The target is an SMI1/KNR4 family protein from Erysipelotrichaceae.

Target sequence: MIEHFDTIYTRNKGATNDDFKNLYAWLRGQNFPSQVVPEDYKTLISESNGGIFLYGEREYQFLALEEVIEYYDLYHFSEFMPFAYPFAMDGCGNFYIFNMRYDDASVYAVCAGDMGWEEDECYFVANSFKECLSQPKHWDE

Starting nanobody, numbered sequentially along the chain: EVQLVESGGGLVQTGDSLRLSCAASGSLTGDFSAAWFRQAPGKQRELVARVTIIGEASYADFAKVRFTISRDTAKQTVYLQMSSLRPEDTAVYYCAVQYDPRAYWGQGTQVTVSS

This is the structural model for those sequences.
């Protein structure tokens, strides 16, 4: 997974099985309609638990699994954008999120200061994590 | 902790140049990513320019020729140099800075371009 990116600016130790166990317990505790994250995302996080990677014009400041849990609370996702799984920030003040209201794990982008599921509150990016990572132009283009 | 202060906006004429600044007041202990956005009355906010953590800039199509984003990591400041300004550039301009992985937003600075 890491070899996909043009630049690895920050790399962390990979997530452990205990880290994933904690994530899944958290998803259950929050009653996420989807209880699974994409397999290619799991592969990446197993190689680096968070970090800053670039592909084309896209910057991914990936959240470590513990930061996903922390940021879900810190940014009030349960109130403003329930079941949006924040997996990275884009370097421009927006989250990349998995739409875990459904088992499709489609990717959206949303401004950290103005979050919501309405059509004018978030932007569809890709149908999958793989598709998201394959796009070289910034999502806001 | 970290606060952003935009400055440099104002009322200018068509064809003028203007330089916006966005300075961080707290400590950013490394490189940072940054962007400028704008929002005109009744329109959605739109990206103008961004600079990545490694210093690479990219621009919206309307900005590619006329605007330049830059950053000074030592001064913790982001700039937007705007030239050949047009009435349609009238908007509130916002900066965003992202540092590991927290994001910070400025309050915005008004740019008004008269014909």
């Amino acid at each position: 997974m890491i070899e996909h990116f043009d630049t690895i600016y920050t790399r962390n130790k990979g997530a452990t099985n205990d880290d994933f166990k904690n994530l899944y317990a958290w998803l259950r505790g929050q009653n996420f309609p989807s209880q699974v994250v994409p397999e290619d995302y799991k592969t990446l996080i197993s190689e680096s638990n968070g970090g800053i990677f670039l592909y084309g014009e896209r910057e991914y400041q990936f959240l470590a699994l513990e930061e996903v849990i922390e940021y879900y609370d810190l940014y009030h996702f349960s109130e403003f954008m329930p079941f949006a799984y924040p997996f990275a920030m884009d370097g421009c003040g927006n989250f990349y999120i998995f739409n875990m209201r459904y088992d499709d794990a489609s990717v959206y982008a949303v401004c950290a200061g103005d979050m919501g599921w309405e059509e004018d509150e978030c932007y569809f990016v890709a149908n999958s994590f793989k598709e998201c990572l394959s796009q070289p132009k910034h999502w806001d283009e | 902790e970290v606060q952003l202060v935009e400055s440099g906006g104002g009322l200018v004429q068509t064809g003028d140049s203007l330089r916006l600044s966005c300075a961080a007041s707290g400590s950013l202990t490394g490189d940072f990513s940054a962007a400028w956005f704008r929002q005109a009355p009744g329109k959605q906010r739109e990206l103008v320019a961004r600079v990545t953590i490694i210093g690479e800039a990219s621009y919206a199509d309307f900005a590619k020729v006329r605007f330049t984003i830059s950053r000074d990591t030592a001064k913790q400041t982001v700039y937007l140099q705007m030239s050949s300004l047009r009435p349609e550039d009238t908007a509130v301009y916002y900066c965003a800075v992202q540092y590991d992985p927290r994001a910070y937003w400025g309050q915005g600075t008004q740019v008004t371009v008269s014909s």

All structures and binding effects here are computed, not measured, so even the plausible ones remain predictions.

## Step 1: Gln98

For glutamine 98 to arginine, predicted binding is much lower than for the starting design, the first incumbent. In CDR3, Gln98 hydrogen-bonds to the target's Gln61 and the backbone of Gly91, Cys92 and Gly93, and lies against Met89. The variant cannot be placed reliably, which suggests that a longer, charged side chain cannot reproduce the amide's close fit.

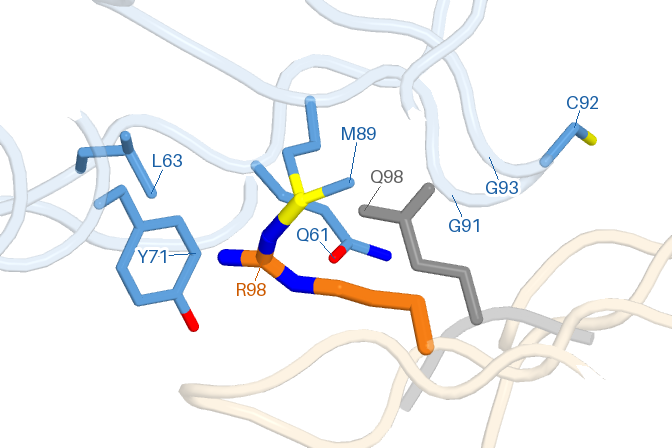
Glutamine 98 to arginine near the target's Gln61, Met89 and Gly91 to Gly93, with the old side chain gray, the new one orange and target residues blue. Here and below, any dashes link polar atoms that lie close in one sampled model; only those that persist from model to model count as bonds in the text.

## Step 2: Arg50 and Tyr59

There is reason to expect that arginine 50 to phenylalanine, together with tyrosine 59 to phenylalanine, makes binding much weaker. In CDR2, Arg50 hydrogen-bonds to the backbone of the target's Glu57 and rests against Cys92 and His138, while the binder's Tyr59 has no lasting contact. No dependable pose emerges. Losing the arginine's hydrogen bond is a likely cause, but the mutations are not separated.

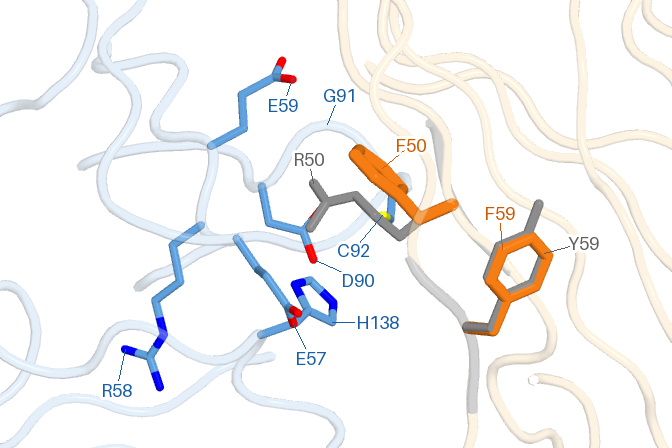
Arginine 50 and tyrosine 59 to phenylalanine, overlaid on the earlier pose near the target's Glu57, Cys92 and His138.

## Step 3: Arg50

Taken alone, the arginine 50 to glycine variant is predicted to bind far less tightly than the incumbent. Glycine has no side chain to reach the target's Glu57, Cys92 or His138, and the pose is again uncertain. Since neither a ring nor an empty space has served here, the arginine's combination of reach and hydrogen bonding probably matters.

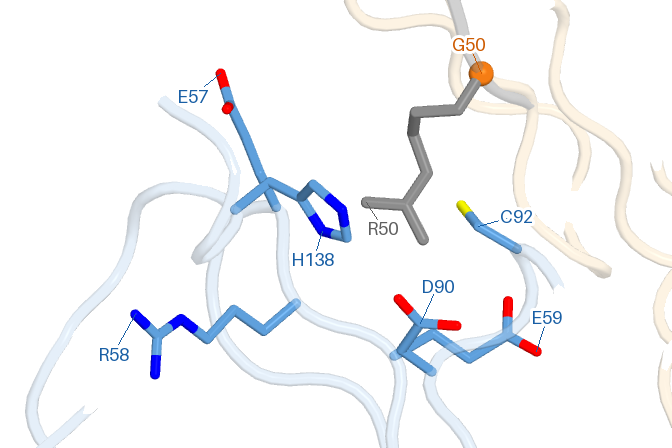
Arginine 50 to glycine, overlaid on the earlier pose near the target's Glu57, Cys92 and His138.

## Step 4: Ile54

The isoleucine 54 to alanine mutation is predicted to compromise affinity. The binder's Ile54, in CDR2, covers the target's Tyr9 and Leu54. Alanine only grazes Leu54, and the binder's Thr52 loses that leucine too. New contacts from the binder's Asp31, Ser33 and Ile53 apparently do not make up for the lost hydrophobic cover.

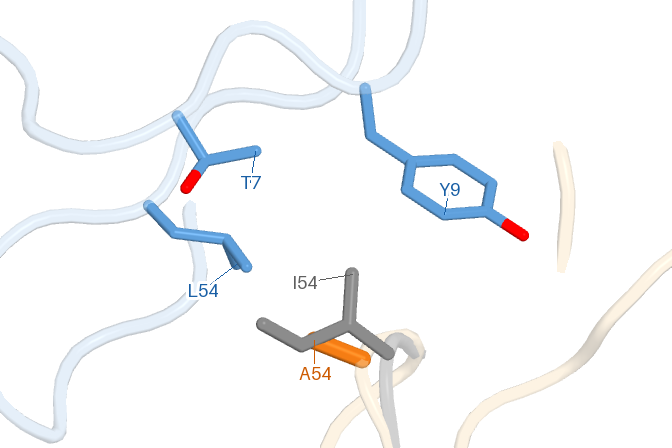
Isoleucine 54 to alanine beside the target's Thr7, Tyr9 and Leu54.

## Step 5: Thr52 and Ile53

As for threonine 52 to histidine with isoleucine 53 to valine, the binder is predicted to end up binding worse. In CDR2, Thr52 touches the target's Leu54, while Ile53 lies against Tyr9 and Glu59 and hydrogen-bonds to Glu59 through its backbone. The variant's placement is uncertain. Histidine may crowd the site or valine may underfill it, and neither can be singled out.

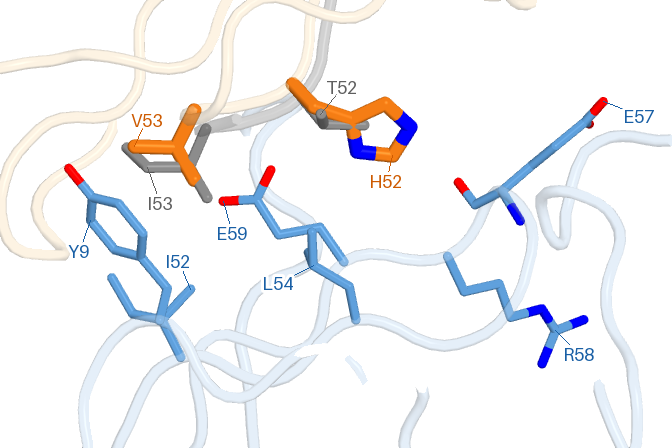
Threonine 52 to histidine and isoleucine 53 to valine near the target's Tyr9, Leu54 and Glu59.

## Step 6: Ala103

For alanine 103 to arginine, computed binding is much lower. This small CDR3 residue sits against the target's Met89 and Gly93. With arginine there is no trustworthy pose, plausibly because so close an approach leaves little room for a long, charged side chain.

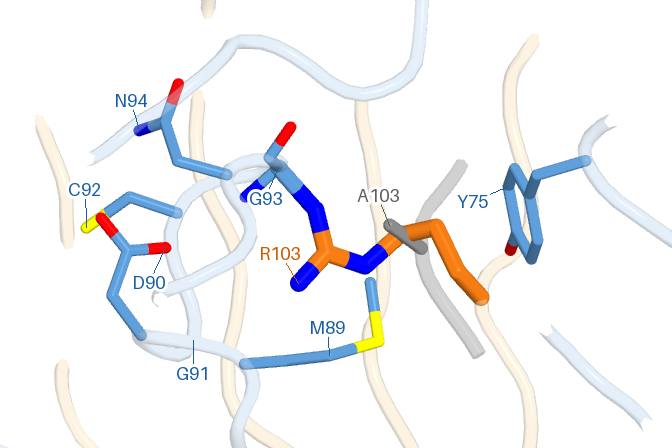
Alanine 103 to arginine near the target's Met89, Gly93 and Asn94.

## Step 7: Asp100

There is reason to expect that aspartate 100 to arginine makes binding stronger. In CDR3, Asp100 only brushes the target's Gln61, and arginine brushes Gln61 and Thr10. Such faint contacts do not explain the gain, though reversing the charge may suit a target rich in acidic residues. The variant becomes the incumbent.

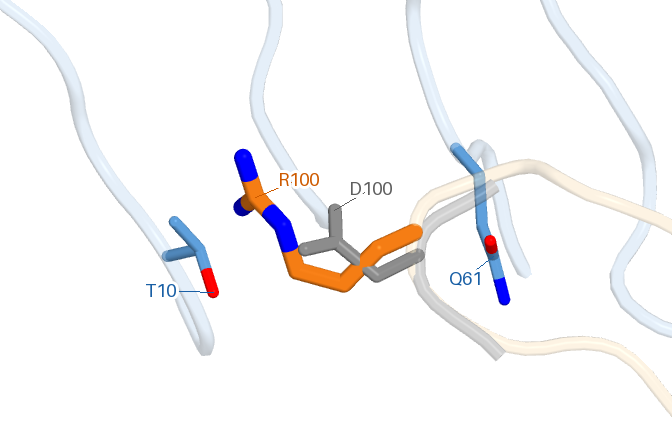
Aspartate 100 to arginine near the target's Thr10 and Gln61.

## Step 8: Glu56 and Pro101

Taken together, glutamate 56 to lysine and proline 101 to leucine give a variant that is predicted to bind more tightly than the incumbent. In CDR2, Glu56 has no lasting contact, and lysine just reaches the target's Gly56. In CDR3, Pro101 touches the target's Tyr71, whereas leucine nestles among Gln61, Leu63, Tyr71 and Met89 and adds a backbone hydrogen bond to Tyr71.

Leucine suits this largely nonpolar patch and, unlike proline, has a backbone NH. The charge reversal could also help, so the credit cannot be divided. Both mutations are carried forward.

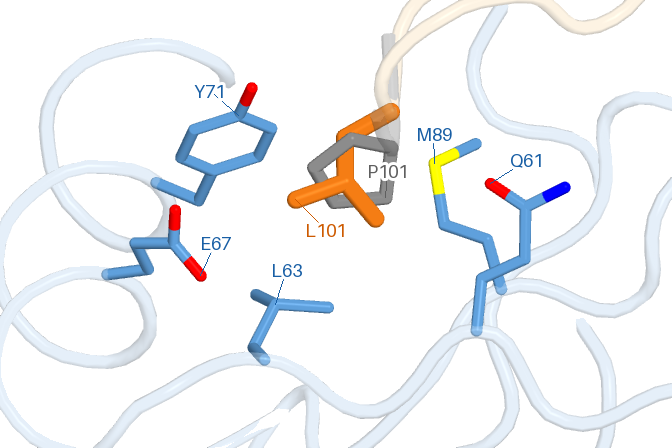
Proline 101 to leucine among the target's Gln61, Leu63, Tyr71 and Met89.

## Step 9: Ala35

The alanine 35 to phenylalanine mutation compromises predicted affinity. In CDR1, Ala35 touches the target's Cys92, and the ring extends that contact to Gly91 and Gly93. The binder's Arg50 and Ile53 gain some packing, but Arg50 loses its salt bridge to the target's Glu59 and its hydrogen bond to the Asp90 backbone. Framework Leu47 also leaves the target's Asp140. The added bulk seems to unsettle neighbouring interactions.

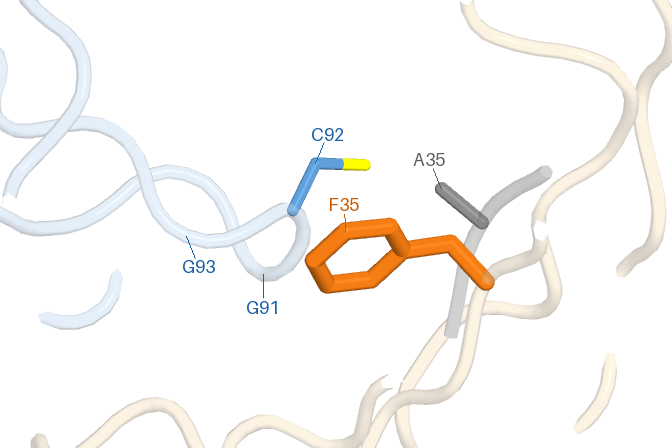
Alanine 35 to phenylalanine beside the target's Gly91, Cys92 and Gly93.

## Step 10: Ile53

As for isoleucine 53 to tyrosine, the binder is modelled as binding far worse. Ile53 fits against the target's Tyr9 and Glu59, with its backbone bonded to Glu59. Tyrosine leaves the pose unresolved, perhaps because the ring cannot fit while that backbone stays in place.

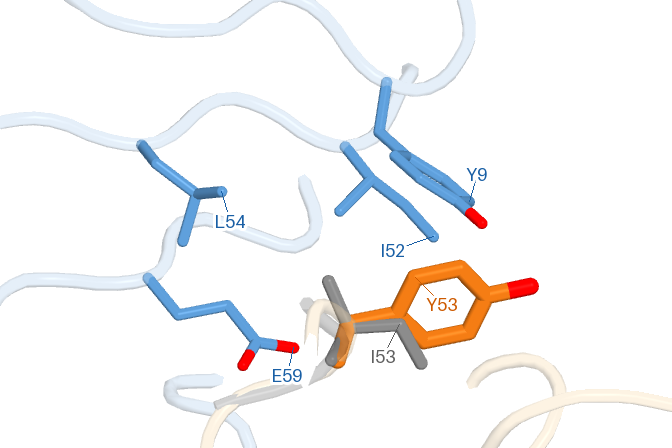
Isoleucine 53 to tyrosine near the target's Tyr9, Ile52, Leu54 and Glu59.

## Step 11: Ile53 and Leu101

For isoleucine 53 to tyrosine combined with leucine 101 to asparagine, predicted binding is much lower, with no reliable pose. Asparagine is a shorter, polar substitute for the leucine lying against the target's Leu63, Tyr71 and Met89. However, the tyrosine mutation causes a large drop by itself, so this step says little about position 101.

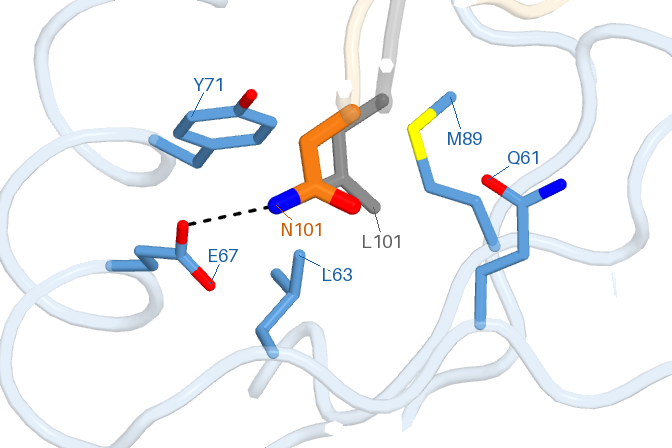
Leucine 101 to asparagine near the target's Gln61, Leu63, Tyr71 and Met89.

## Step 12: Thr52

There is reason to expect that threonine 52 to asparagine makes binding weaker. Threonine rests against the target's Leu54, while asparagine only skims Leu54 and Glu59. The binder's Arg50 gains contact with the target's His138, but its Leu101 loses the target's Leu63. Threonine's compact, methyl-bearing side chain probably suits Leu54 better than a more polar one.

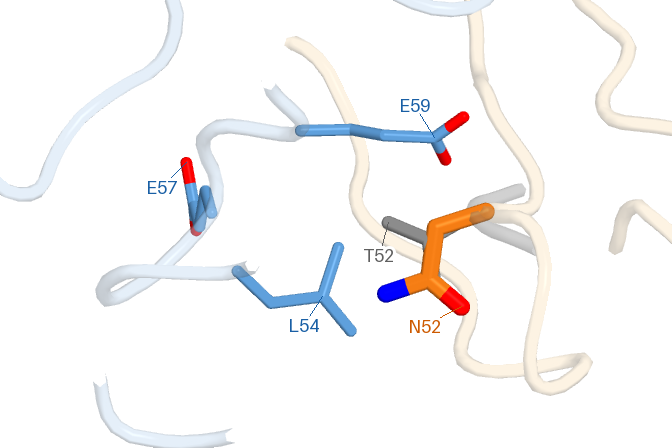
Threonine 52 to asparagine near the target's Leu54, Glu57 and Glu59.

## Step 13: Gly30

Taken alone, the glycine 30 to serine variant is expected to bind more tightly than the incumbent. Neither residue makes lasting contact from this CDR1 position. Elsewhere, the binder's Ile53 gains the target's Ile52, and its Ser58 gains a hydrogen bond to the target's Glu141. Meanwhile the binder's Asp31 loses its hydrogen bond to the target's Tyr9, and Arg50 loses its salt bridge to Glu59.

This exchange does not clearly explain the gain, although serine may restrain the loop. The variant becomes the incumbent.

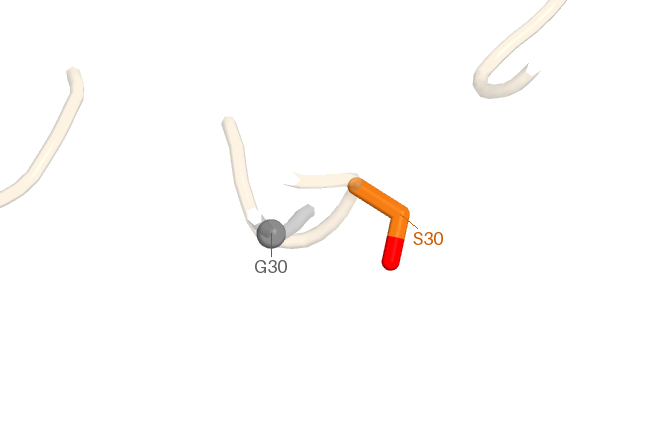
Glycine 30 to serine, with no target residue near enough to draw.

## Step 14: Ser33

The serine 33 to histidine mutation is expected to compromise affinity severely. In CDR1, Ser33 hydrogen-bonds to the target's Glu59 and sits against Gly91. The variant finds no convincing pose. Histidine can also form hydrogen bonds, but its ring is probably too large for the space the hydroxyl occupies.

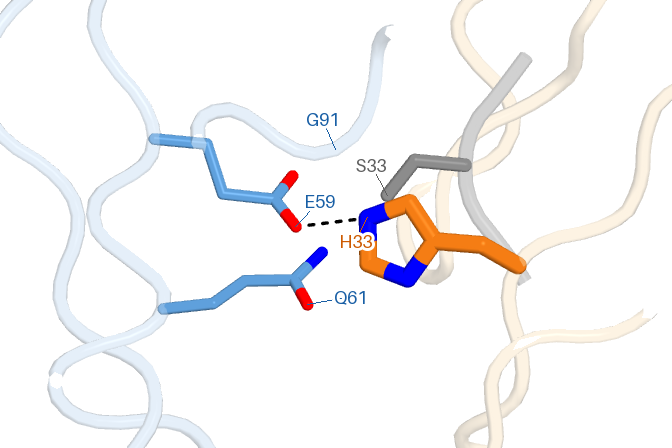
Serine 33 to histidine near the target's Glu59, Gln61 and Gly91.

## Step 15: Asp31

As for aspartate 31 to asparagine, the binder ends up with worse predicted binding. In CDR1, Asp31 lies against the target's Tyr9, which asparagine hardly reaches. The contacts that the binder's Ile53 and Ser58 gained in step 13 also disappear. The side chains are similar in size, so the carboxylate may help position the loop, and removing negative charge is not always favorable.

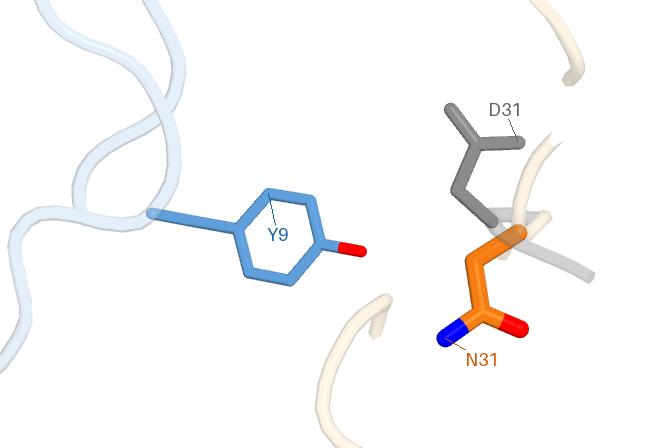
Aspartate 31 to asparagine beside the target's Tyr9.

## Step 16: Ile53

For isoleucine 53 to tryptophan, modelled binding is much lower. Ile53 now fits among the target's Tyr9, Ile52 and Glu59 and keeps its backbone bond to Glu59. Tryptophan, like tyrosine, leaves the placement in doubt, strengthening the inference that large rings do not fit here.

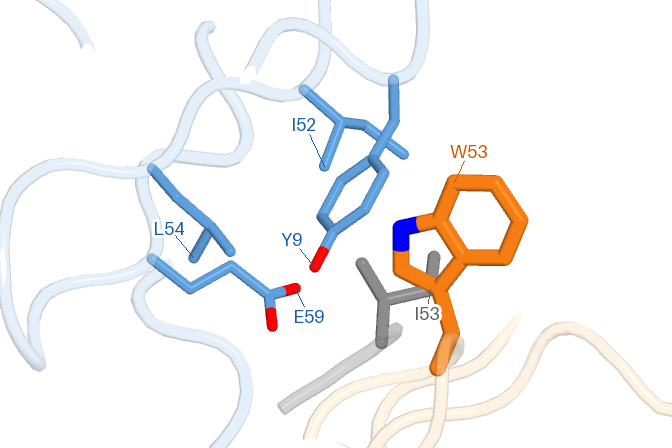
Isoleucine 53 to tryptophan near the target's Tyr9, Ile52, Leu54 and Glu59.

## Step 17: Ser33 and Lys56

There is reason to expect that serine 33 to tyrosine, together with lysine 56 to tyrosine, makes binding much weaker. In the incumbent, Ser33 hydrogen-bonds to the target's Glu59, and Lys56 to the backbone of the target's Gly56. The variant has no dependable pose. Crowding at position 33 would agree with the histidine result, but the lysine's loss may contribute.

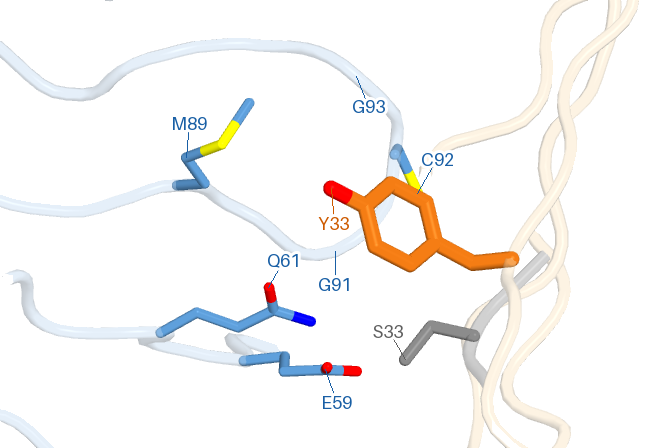
Serine 33 to tyrosine near the target's Glu59, Gln61 and Gly91.

## Step 18: Leu101

Taken alone, the leucine 101 to methionine variant is predicted to bind less tightly than the incumbent. Methionine keeps contact with the target's Gln61 and the backbone hydrogen bond to Tyr71, but loses leucine's packing against Leu63, Tyr71 and Met89. A new hydrogen bond from framework Gln44 to the backbone of the target's Asp120 does not appear to compensate. Leucine's branched shape seems to matter as well as its hydrophobicity.

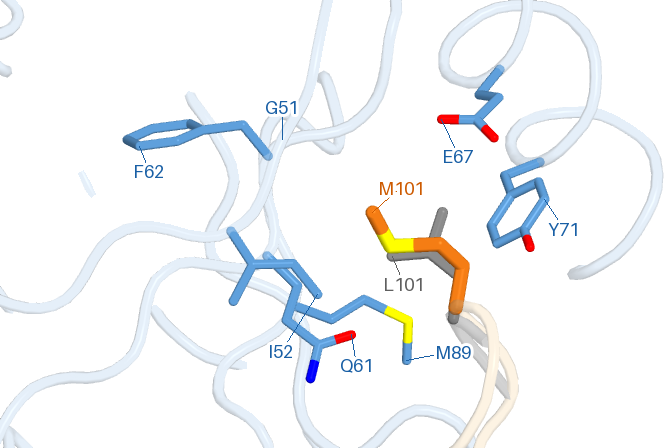
Leucine 101 to methionine near the target's Gln61, Tyr71 and Met89.

## The final design

The best design is the incumbent from step 13. It carries glycine 30 to serine, glutamate 56 to lysine, aspartate 100 to arginine and proline 101 to leucine. Its interface is modelled with confidence, and it is predicted to bind far better than the starting nanobody.

Final sequence: EVQLVESGGGLVQTGDSLRLSCAASGSLTSDFSAAWFRQAPGKQRELVARVTIIGKASYADFAKVRFTISRDTAKQTVYLQMSSLRPEDTAVYYCAVQYRLRAYWGQGTQVTVSS

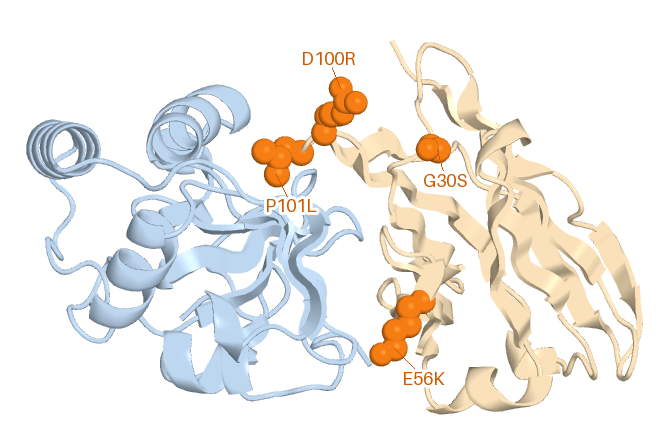
The whole final complex, with the target pale blue, the binder pale orange and side chains that differ from the start as orange spheres.

## What the target wants

Around the target's loop from Asp90 to Gly93, the predictions favor precise hydrogen bonding from the binder's Gln98 and Arg50, with small side chains at Ser33, Ala35 and Ala103. They favor branched side chains on the nonpolar patches: the binder's Thr52, Ile53 and Ile54 across the target's Tyr9, Ile52 and Leu54, and its Leu101 against the target's Leu63, Tyr71 and Met89.

At the margins, the predictions favor the binder's Ser30, Asp31 and Arg100, along with Lys56, whose benefit is seen only together with Leu101. They argue against rings at binder positions 33, 35 and 53, arginine at 98 or 103, stripping the side chain from 50 or shrinking it at 54, and replacements that loosen the packing at 52 or 101.